The target is a STAS domain-containing protein from Desulfonatronovibrio, and the sequence used here may be a single domain of it.

Target sequence: MANFEVSSDSTKAVMNLQGNLNVEHASELHRMILETLQKHEVVQIDMSNVESVDLTFLQLVCALYKEAVRGGKRLIFEPIPHRIVKKAEKMGFTEEYTGGYFWKGDVDA

The binder is a helical minibinder of 78 residues, which starts as: SKEKEFIKYFKKYIKVFKEFNGTKIEKKEYKLMKIDLLEKIAENEEEEKSLKKFANKLIKKLPDNADDALDYLDKLLN

The predicted pose of the binder on its target:
């Protein structure tokens, strides 16, 4: 089950994602993070309680980085469980492969 | 049926990925989608062996690109 909570001030928001982030939730997550990016200069996505992701979520991350760059916003995914970083790398989702539109890959374990 | 639910899930998976990609899905990306779905089913120990066999058979029969796969999957649901 995917859940999220938002805590923020006028310039920064922290979104705490939980559970299984997959195709069932991808469109809703995309919308919610975009809306948060529109309202804040910095958005941090805390993935410490995320259990799993699929390719739709990984592509979503890439799309969100592109949107953040276009809007002059800062998007940060931190912390990210190591197993999720490794899955992303296995599936070809790295900062290098995406041309700079993905997280850097070093995470808290 | 669980087979029909898997077909619907795969259709949604392709459509959502395509939406975020902004254009068509390349053959490499489509191949990764098939691998990801098969790995998800294989990791679910409670999933029936018959569904796992169905998924593997379906994946082998699919066209080699995402757009044709969507048409094929639509025909299976009708």
């Amino acid at each position: 089950m995917a859940n999220f909570e938002v805590s923020s001030d006028s310039t920064k928001a922290v979104m705490n994602l939980q559970g299984n982030l997959n195709v069932e939730h991808a469109s809703e997550l995309h919308r919610m993070i975009l809306e948060t990016l529109q309202k804040h200069e910095v958005v941090q996505i805390d993935m410490s309680n995320v259990e799993s992701v699929d390719l739709t979520f990984l592509q979503l991350v890439c799309a969100l980085y592109k949107e953040a760059v276009r809007g002059g916003k800062r998007l940060i995914f931190e912390p990210i469980p190591h197993r999720i970083v490794k899955k992303a790398e296995k599936m070809g989702f790295t900062e290098e492969y995406t041309g700079g539109y993905f997280w850097k890959g070093d995470v808290d374990a | 049926s669980k087979e029909k639910e898997f077909i619907k899930y795969f259709k949604k998976y392709i459509k959502v990925f395509k939406e975020f990609n902004g254009t068509k899905i390349e053959k490499k990306e489509y191949k990764l989608m098939k691998i990801d779905l098969l790995e998800k089913i294989a990791e679910n120990e409670e999933e029936e062996k018959s569904l796992k066999k169905f998924a593997n058979k379906l994946i082998k029969k699919l066209p080699d690109n995402a757009d044709d796969a969507l048409d094929y999957l639509d025909k299976l649901l009708n």

The site on the target takes in helical residues A26, S27, H30, L55, T56, Q59, L60, A63, K87, K90, M91 and Y97, along with loop residues V23, E24, D54 and F93. All structures and outcomes below are computed, and none comes from an experiment. Each round makes its changes on the best design so far, initially the starting design, which the model cannot place on the target with confidence.

## Round 1: F20I

What does F20I do in the binder's first helix? It scores about level with the start. The branched, nonpolar I20 settles against the target's A26, Q59 and L60, but these contacts bring no clear advantage, and the change is not kept.

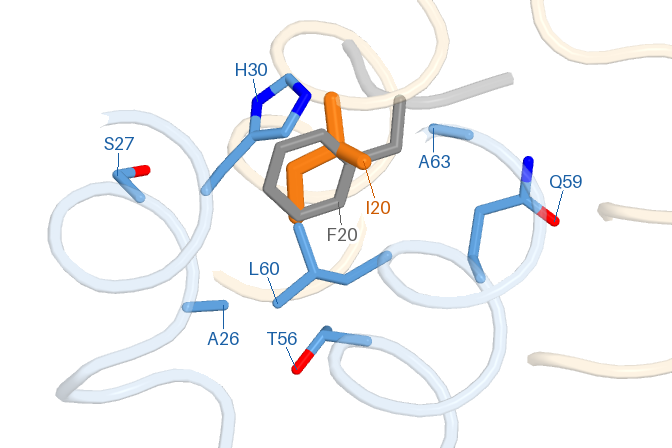
F20I is shown near the target's A26, Q59 and L60, with the old side chain gray, the new one orange and target residues blue. The close-ups each come from a single predicted structure, whose polar contacts are dashed; a bond that most other predictions lack is treated as absent in the text.

## Round 2: K12D and F17L

How do K12D and F17L fare together in the first helix? The prediction hardly moves. Reversing a charge and removing an aromatic ring leave the binder's placement uncertain, so the starting design stays.

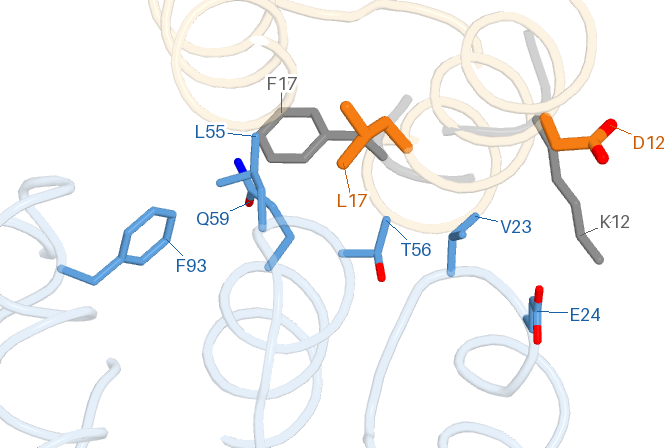
K12D and F17L appear with the target's V23, E24, L55 and Q59.

## Round 3: Y13W and F20D

What about Y13W and F20D, in the same helix? The pair scores below the start and is dropped. One enlarges a ring and the other replaces a ring with an acid, but neither design has a reliable pose to explain the difference.

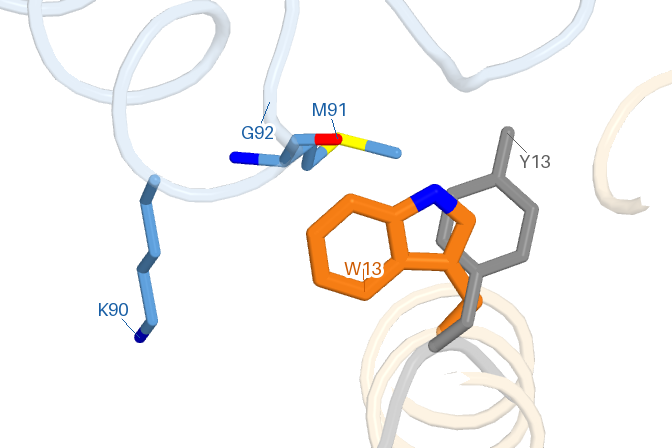
Y13W is drawn near the target's K90, M91 and G92, with the old binder laid onto the new pose.

## Round 4: K12N

Does K12N, swapping a positive charge for a neutral amide, matter? It comes out about even in the prediction. The binder still has no settled position, and K12 stays.

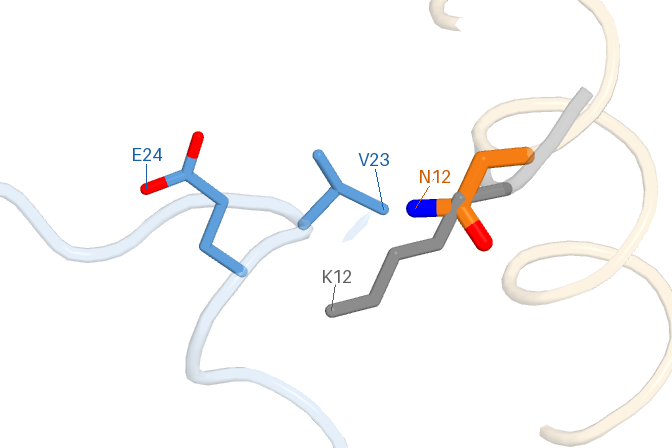
K12N is shown beside the target's V23 and E24.

## Round 5: K52S

What follows from K52S in the binder's third helix? It far outperforms the start in silico and becomes the best design so far. The binder now has a defined pose, yet S52 makes no lasting contact with the target. The contacts do not explain the gain, which may be an indirect effect on how the helices sit.

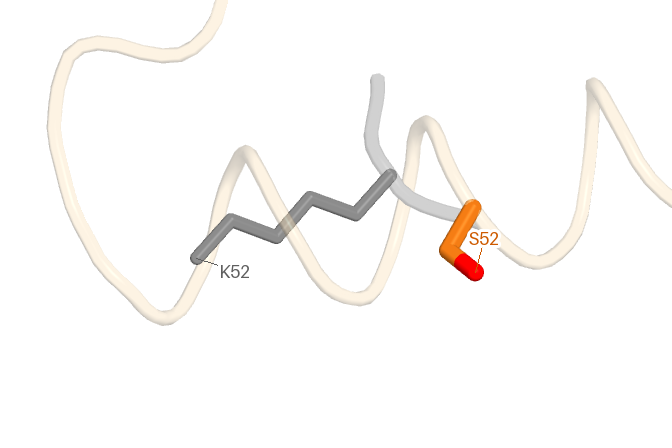
K52S is shown with the old binder laid onto the new pose and no target residue near enough to draw.

## Round 6: K12Y and Y13W

How does the design respond to K12Y and Y13W? It scores far below the best design so far. The binder's K12 had a salt bridge to the target's E24, while Y13 rested against V23, D54, L55 and T56 and hydrogen-bonded to D54. With the charge gone and the ring enlarged, the pose becomes uncertain. Either change could be responsible, and neither is kept.

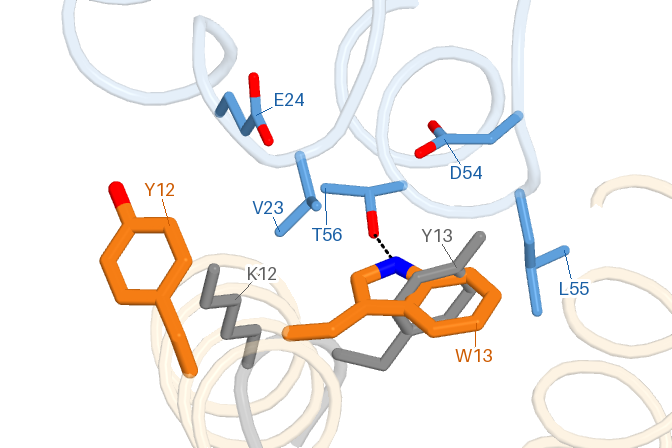
K12Y and Y13W appear among the target's V23, E24, D54, L55 and T56.

## Round 7: Y13H

What does Y13H do alone? It comes out far behind in the prediction, with no dependable pose. Histidine is shorter and more polar than tyrosine, so it probably cannot both cover the target's V23, L55 and T56 and reach D54. Y13 stays.

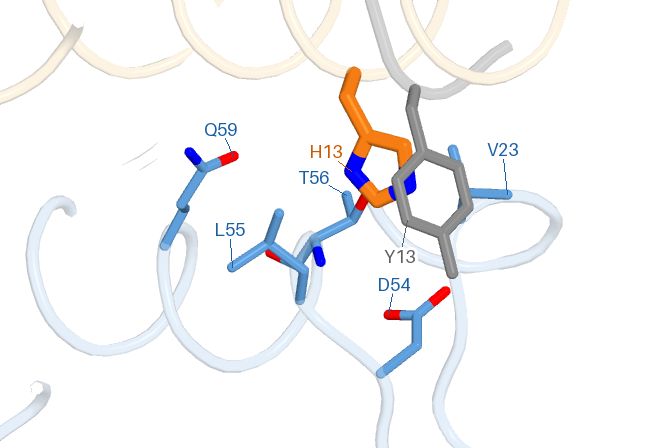
Y13H is drawn with the target's V23, D54, L55 and T56.

## Round 8: F17Y and I35K

What happens with F17Y in the first helix and I35K in the second? The pair scores above the best design so far, and both are carried forward. Position 17 only grazes the target's Q59 with either ring. I35 had no steady contact, whereas K35 lies along the target's M91 and hydrogen-bonds to the backbone of K90, a good use of lysine's long nonpolar stem and polar tip. The binder's E39 also gains a salt bridge to K90. The contacts point toward I35K, though it is not tested alone.

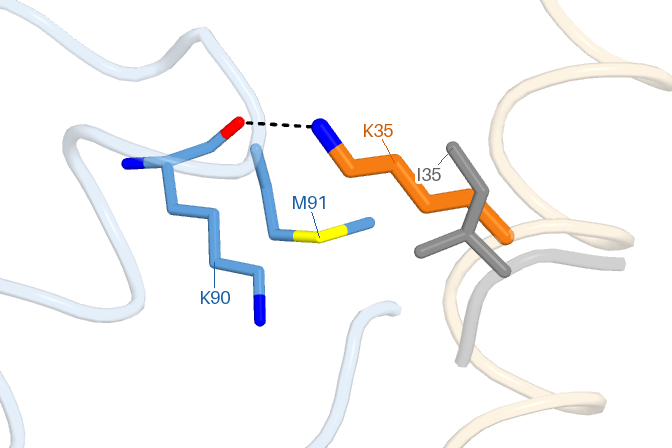
I35K is shown next to the target's K90 and M91.

## Round 9: K12R and F20R

How do two first-helix arginines, K12R and F20R, fare? They underperform in silico and are discarded. R12 keeps the salt bridge to the target's E24 and adds contact with V23. F20 had covered the target's A26, H30, Q59, L60 and A63, but R20 retains only L60 and adds a hydrogen bond to the T56 backbone. A charge on this largely nonpolar patch is the likelier cost.

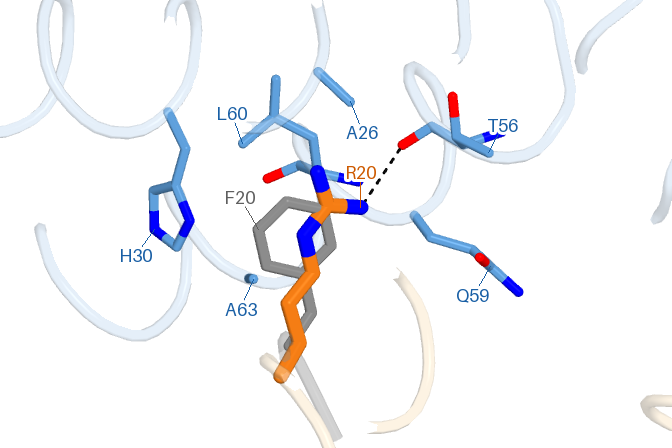
F20R appears with the target's A26, H30, T56, Q59, L60 and A63.

## Round 10: E19Q and D36E

What comes of E19Q in the first helix and D36E in the second? The variant comes out behind in the prediction and is not kept. Q19 preserves the hydrogen bond to the target's S27 and also packs against it. Like D36, E36 bonds to the target's L55 backbone and pairs with K87. It avoids the close approach to the like-charged D54, but loses contact with M91. The longer acid may fit less well, although the lost charge at 19 could also matter.

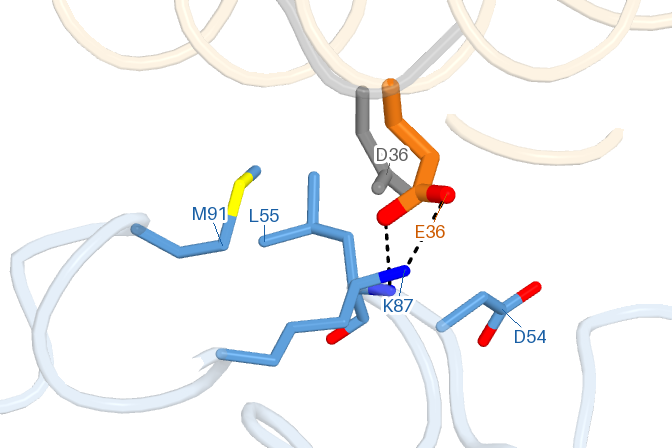
D36E is drawn among the target's D54, L55, K87 and M91.

## Round 11: L32V

What is the effect of L32V in the second helix? It scores below the best design so far. L32 leaned on the target's M91, while V32 touches L55 instead. Valine probably lacks the reach for M91, and it is less suited to a helix. Leucine stays.

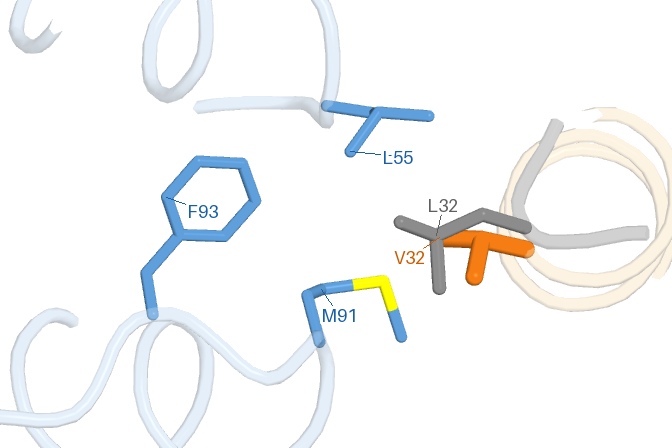
L32V is shown near the target's L55, M91 and F93.

## Round 12: L32F and D36N

And L32F with D36N, in the same helix? This variant underperforms by a wide margin in silico and can no longer be placed reliably. Phenylalanine may crowd the space by the target's M91, and asparagine has no charge to pair with K87. Their effects cannot be separated, and both are dropped.

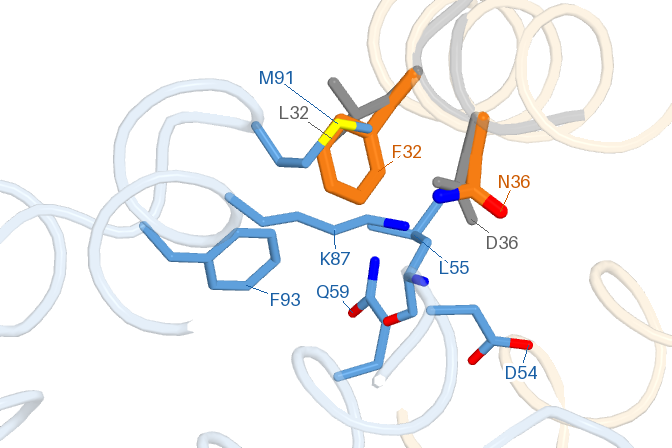
L32F and D36N appear near the target's D54, L55, K87 and M91, with the variant laid onto the earlier design's pose.

## Round 13: V16S and K35D

Where do V16S in the first helix and K35D in the second leave the design? It comes out far behind in the prediction, so neither is kept. V16 touched the target's A26 and T56, but the small, polar serine holds only T56. D35 loses lysine's contacts with the target's K90 and M91, and the binder's L32 also slips off M91. Both helices give up nonpolar contact, so both changes may contribute.

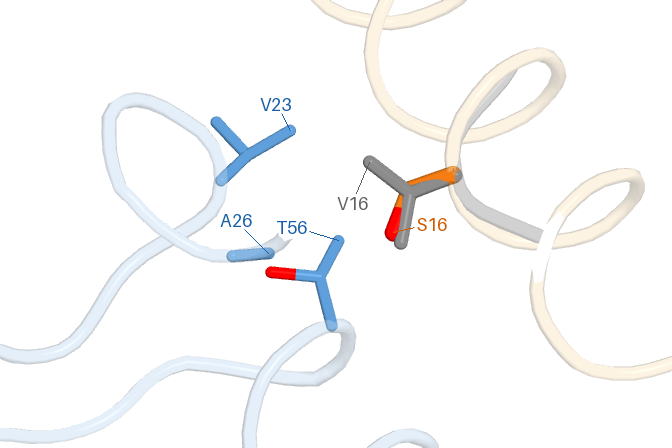
V16S is drawn with the target's V23, A26 and T56.

## Round 14: Y13F and E19V

What do Y13F and E19V do to the first helix's interface? The pair scores well below the best design so far and is set aside. F13 packs much as tyrosine did, but has no hydroxyl for the target's D54, and V19 loses the hydrogen bond to S27. The binder's Y9 gains a bond to the target's E24, while its K35 and E39 let go of the target's K90, and K35 leaves M91 too. Losing the polar anchors may shift the whole binder.

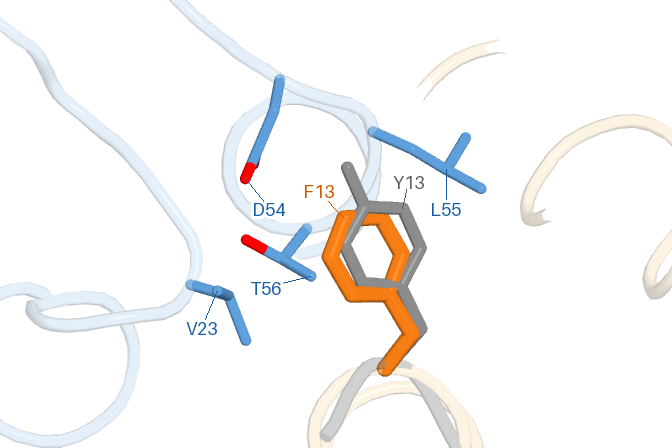
Y13F is shown among the target's V23, D54, L55 and T56.

## Round 15: Y13T

How does Y13T fare by itself? It underperforms heavily in silico. Threonine has a hydroxyl, but on a short side chain that merely brushes the target's V23 and T56. A new salt bridge from the binder's K40 to the target's D54 does not make up the difference. Y13 stays, apparently valued for both its ring and the reach of its hydroxyl.

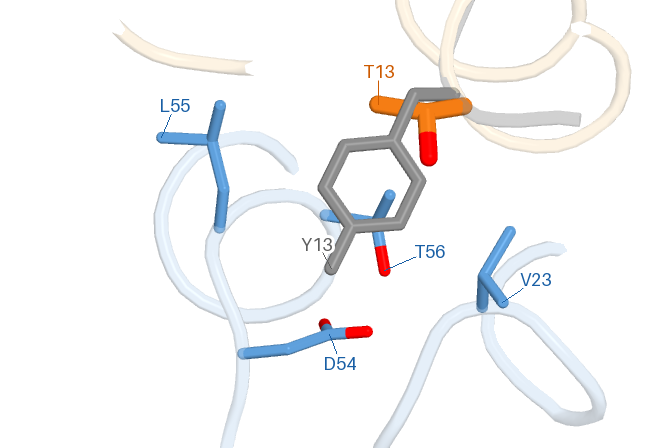
Y13T appears with the target's V23, D54, L55 and T56.

## Round 16: F20L and K35I

What results from F20L together with K35I? The design scores far below the best so far, and the pair is dropped. L20 keeps the target's H30 and L60 and picks up T56, but gives up A26, Q59 and A63. I35 loses the hold on the target's K90 and M91. The first helix also seems to shift: Y13 trades its bond to the target's D54 for one to the L55 backbone, V16 moves from A26 to V23, and Y17 meets L55. This round alone cannot divide the cost between the changes.

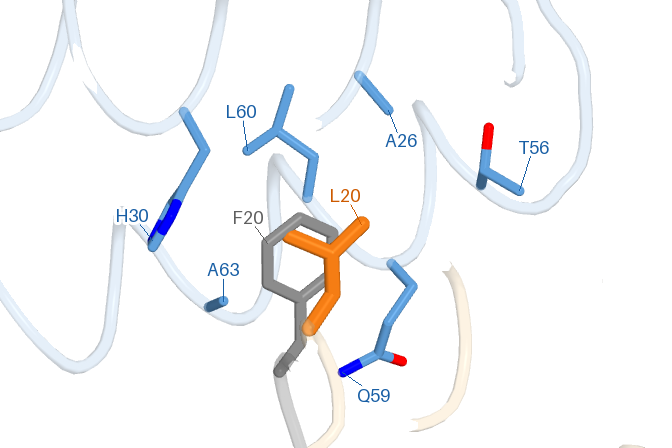
F20L is drawn near the target's A26, H30, T56, Q59, L60 and A63.

## Round 17: F20L and N21F

What results from F20L together with its neighbor N21F? The pair comes out ahead in the prediction and becomes the best design so far. L20 covers the target's H30, Q59, L60 and A63, giving up only A26. Where N21 had no regular partner, F21 lays its ring on Q59 and A63. The binder's E19 gains a hydrogen bond to the target's H30, and Y13 keeps its bond to D54 while no longer packing on it.

Wider nonpolar coverage plausibly explains the gain, though neither change is isolated. Since leucine is acceptable here, the previous round's drop probably reflects the loss of K35 or the absence of F21.

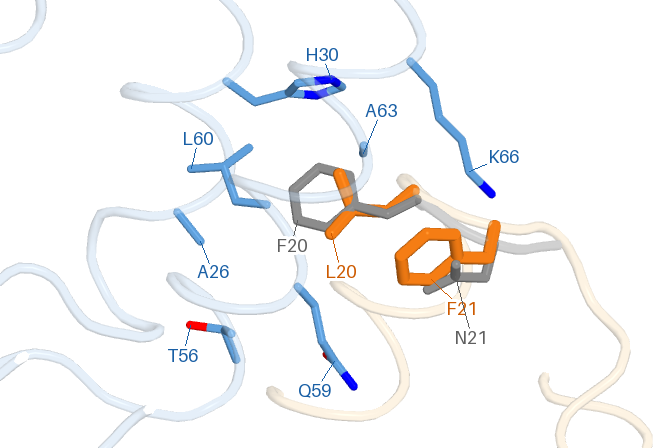
F20L and N21F are shown with the target's H30, Q59, L60 and A63.

## Round 18: E19I and K60E

How do E19I in the first helix and K60E in the third compare? They score about the same as the best design so far and are not adopted. I19 gives up hydrogen bonds to the target's S27 and H30 and only skims those residues. The binder's position 60 has no steady contact with either charge. E19's bonds thus look dispensable here, which hints that Y13F was the costlier change in round 14.

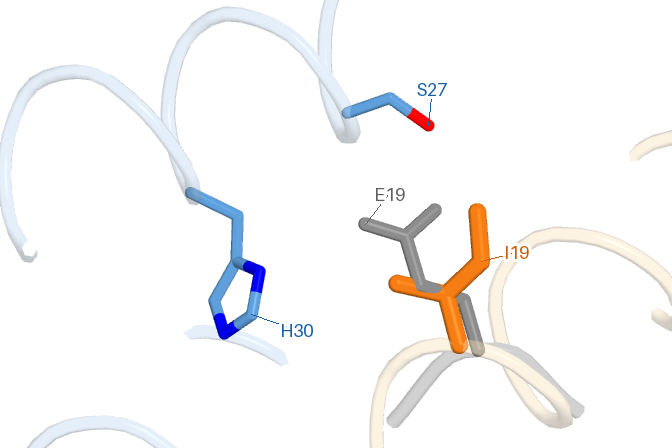
E19I appears beside the target's S27 and H30.

## Round 19: M33F and K60E

What about M33F in the second helix, paired with K60E? The prediction is essentially unchanged, so neither is carried forward. Methionine and phenylalanine both rest on the target's L55, suggesting room for either nonpolar shape. The binder's E60 again finds no partner, and its E39 loses a salt bridge to the target's K87 without a clear net cost.

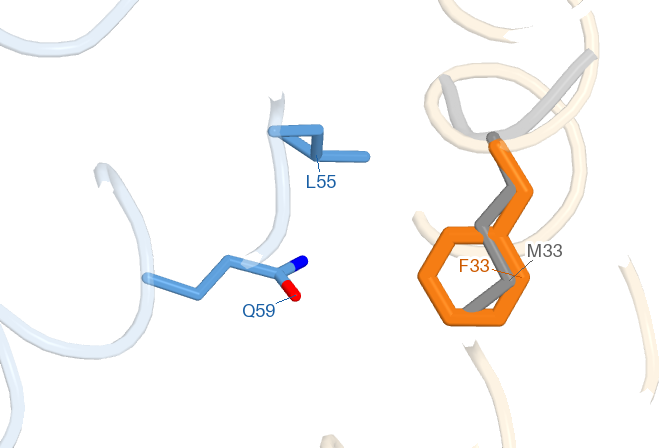
M33F is drawn with the target's L55 and Q59.

## The resulting design

The best design overall comes from round 17 and carries F17Y, F20L, N21F, I35K and K52S. It scores far above the start, and its predicted interface is confident.

Final sequence: SKEKEFIKYFKKYIKVYKELFGTKIEKKEYKLMKKDLLEKIAENEEEEKSLSKFANKLIKKLPDNADDALDYLDKLLN

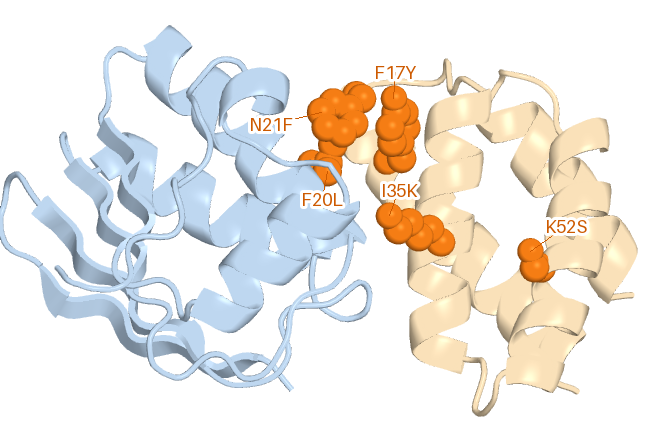
The whole final complex shows the target in pale blue and the binder in pale orange, with side chains that differ from the start as orange spheres.

## What this target wants

The predictions favor an interface carried by the binder's first two helices. On the first, the clearest preference is tyrosine at 13, with its ring on the target's V23, L55 and T56 and its hydroxyl at D54. Around it, Y9 meets the target's V23, a positive residue at 12 pairs with E24, and a small nonpolar one at 16 fits against A26 and T56. Leucine at 20 and phenylalanine at 21 together cover the target's H30, Q59, L60 and A63. Position 19 appears more forgiving.

On the second helix, the predictions favor leucine at 32 against the target's L55 and M91, and a sizeable nonpolar residue at 33 against L55. Lysine at 35 reaches the target's M91 and K90 backbone, aspartate at 36 meets the L55 backbone and K87, and glutamate at 39 pairs with K87 and K90. Serine at 52 is worth keeping, although it lies away from the interface.

They argue against histidine or threonine at 13 and valine at 32. With less certainty, because these changes came in pairs, they also disfavor other rings at 13, a charge at 20, serine at 16, phenylalanine at 32, and replacing K35 or D36.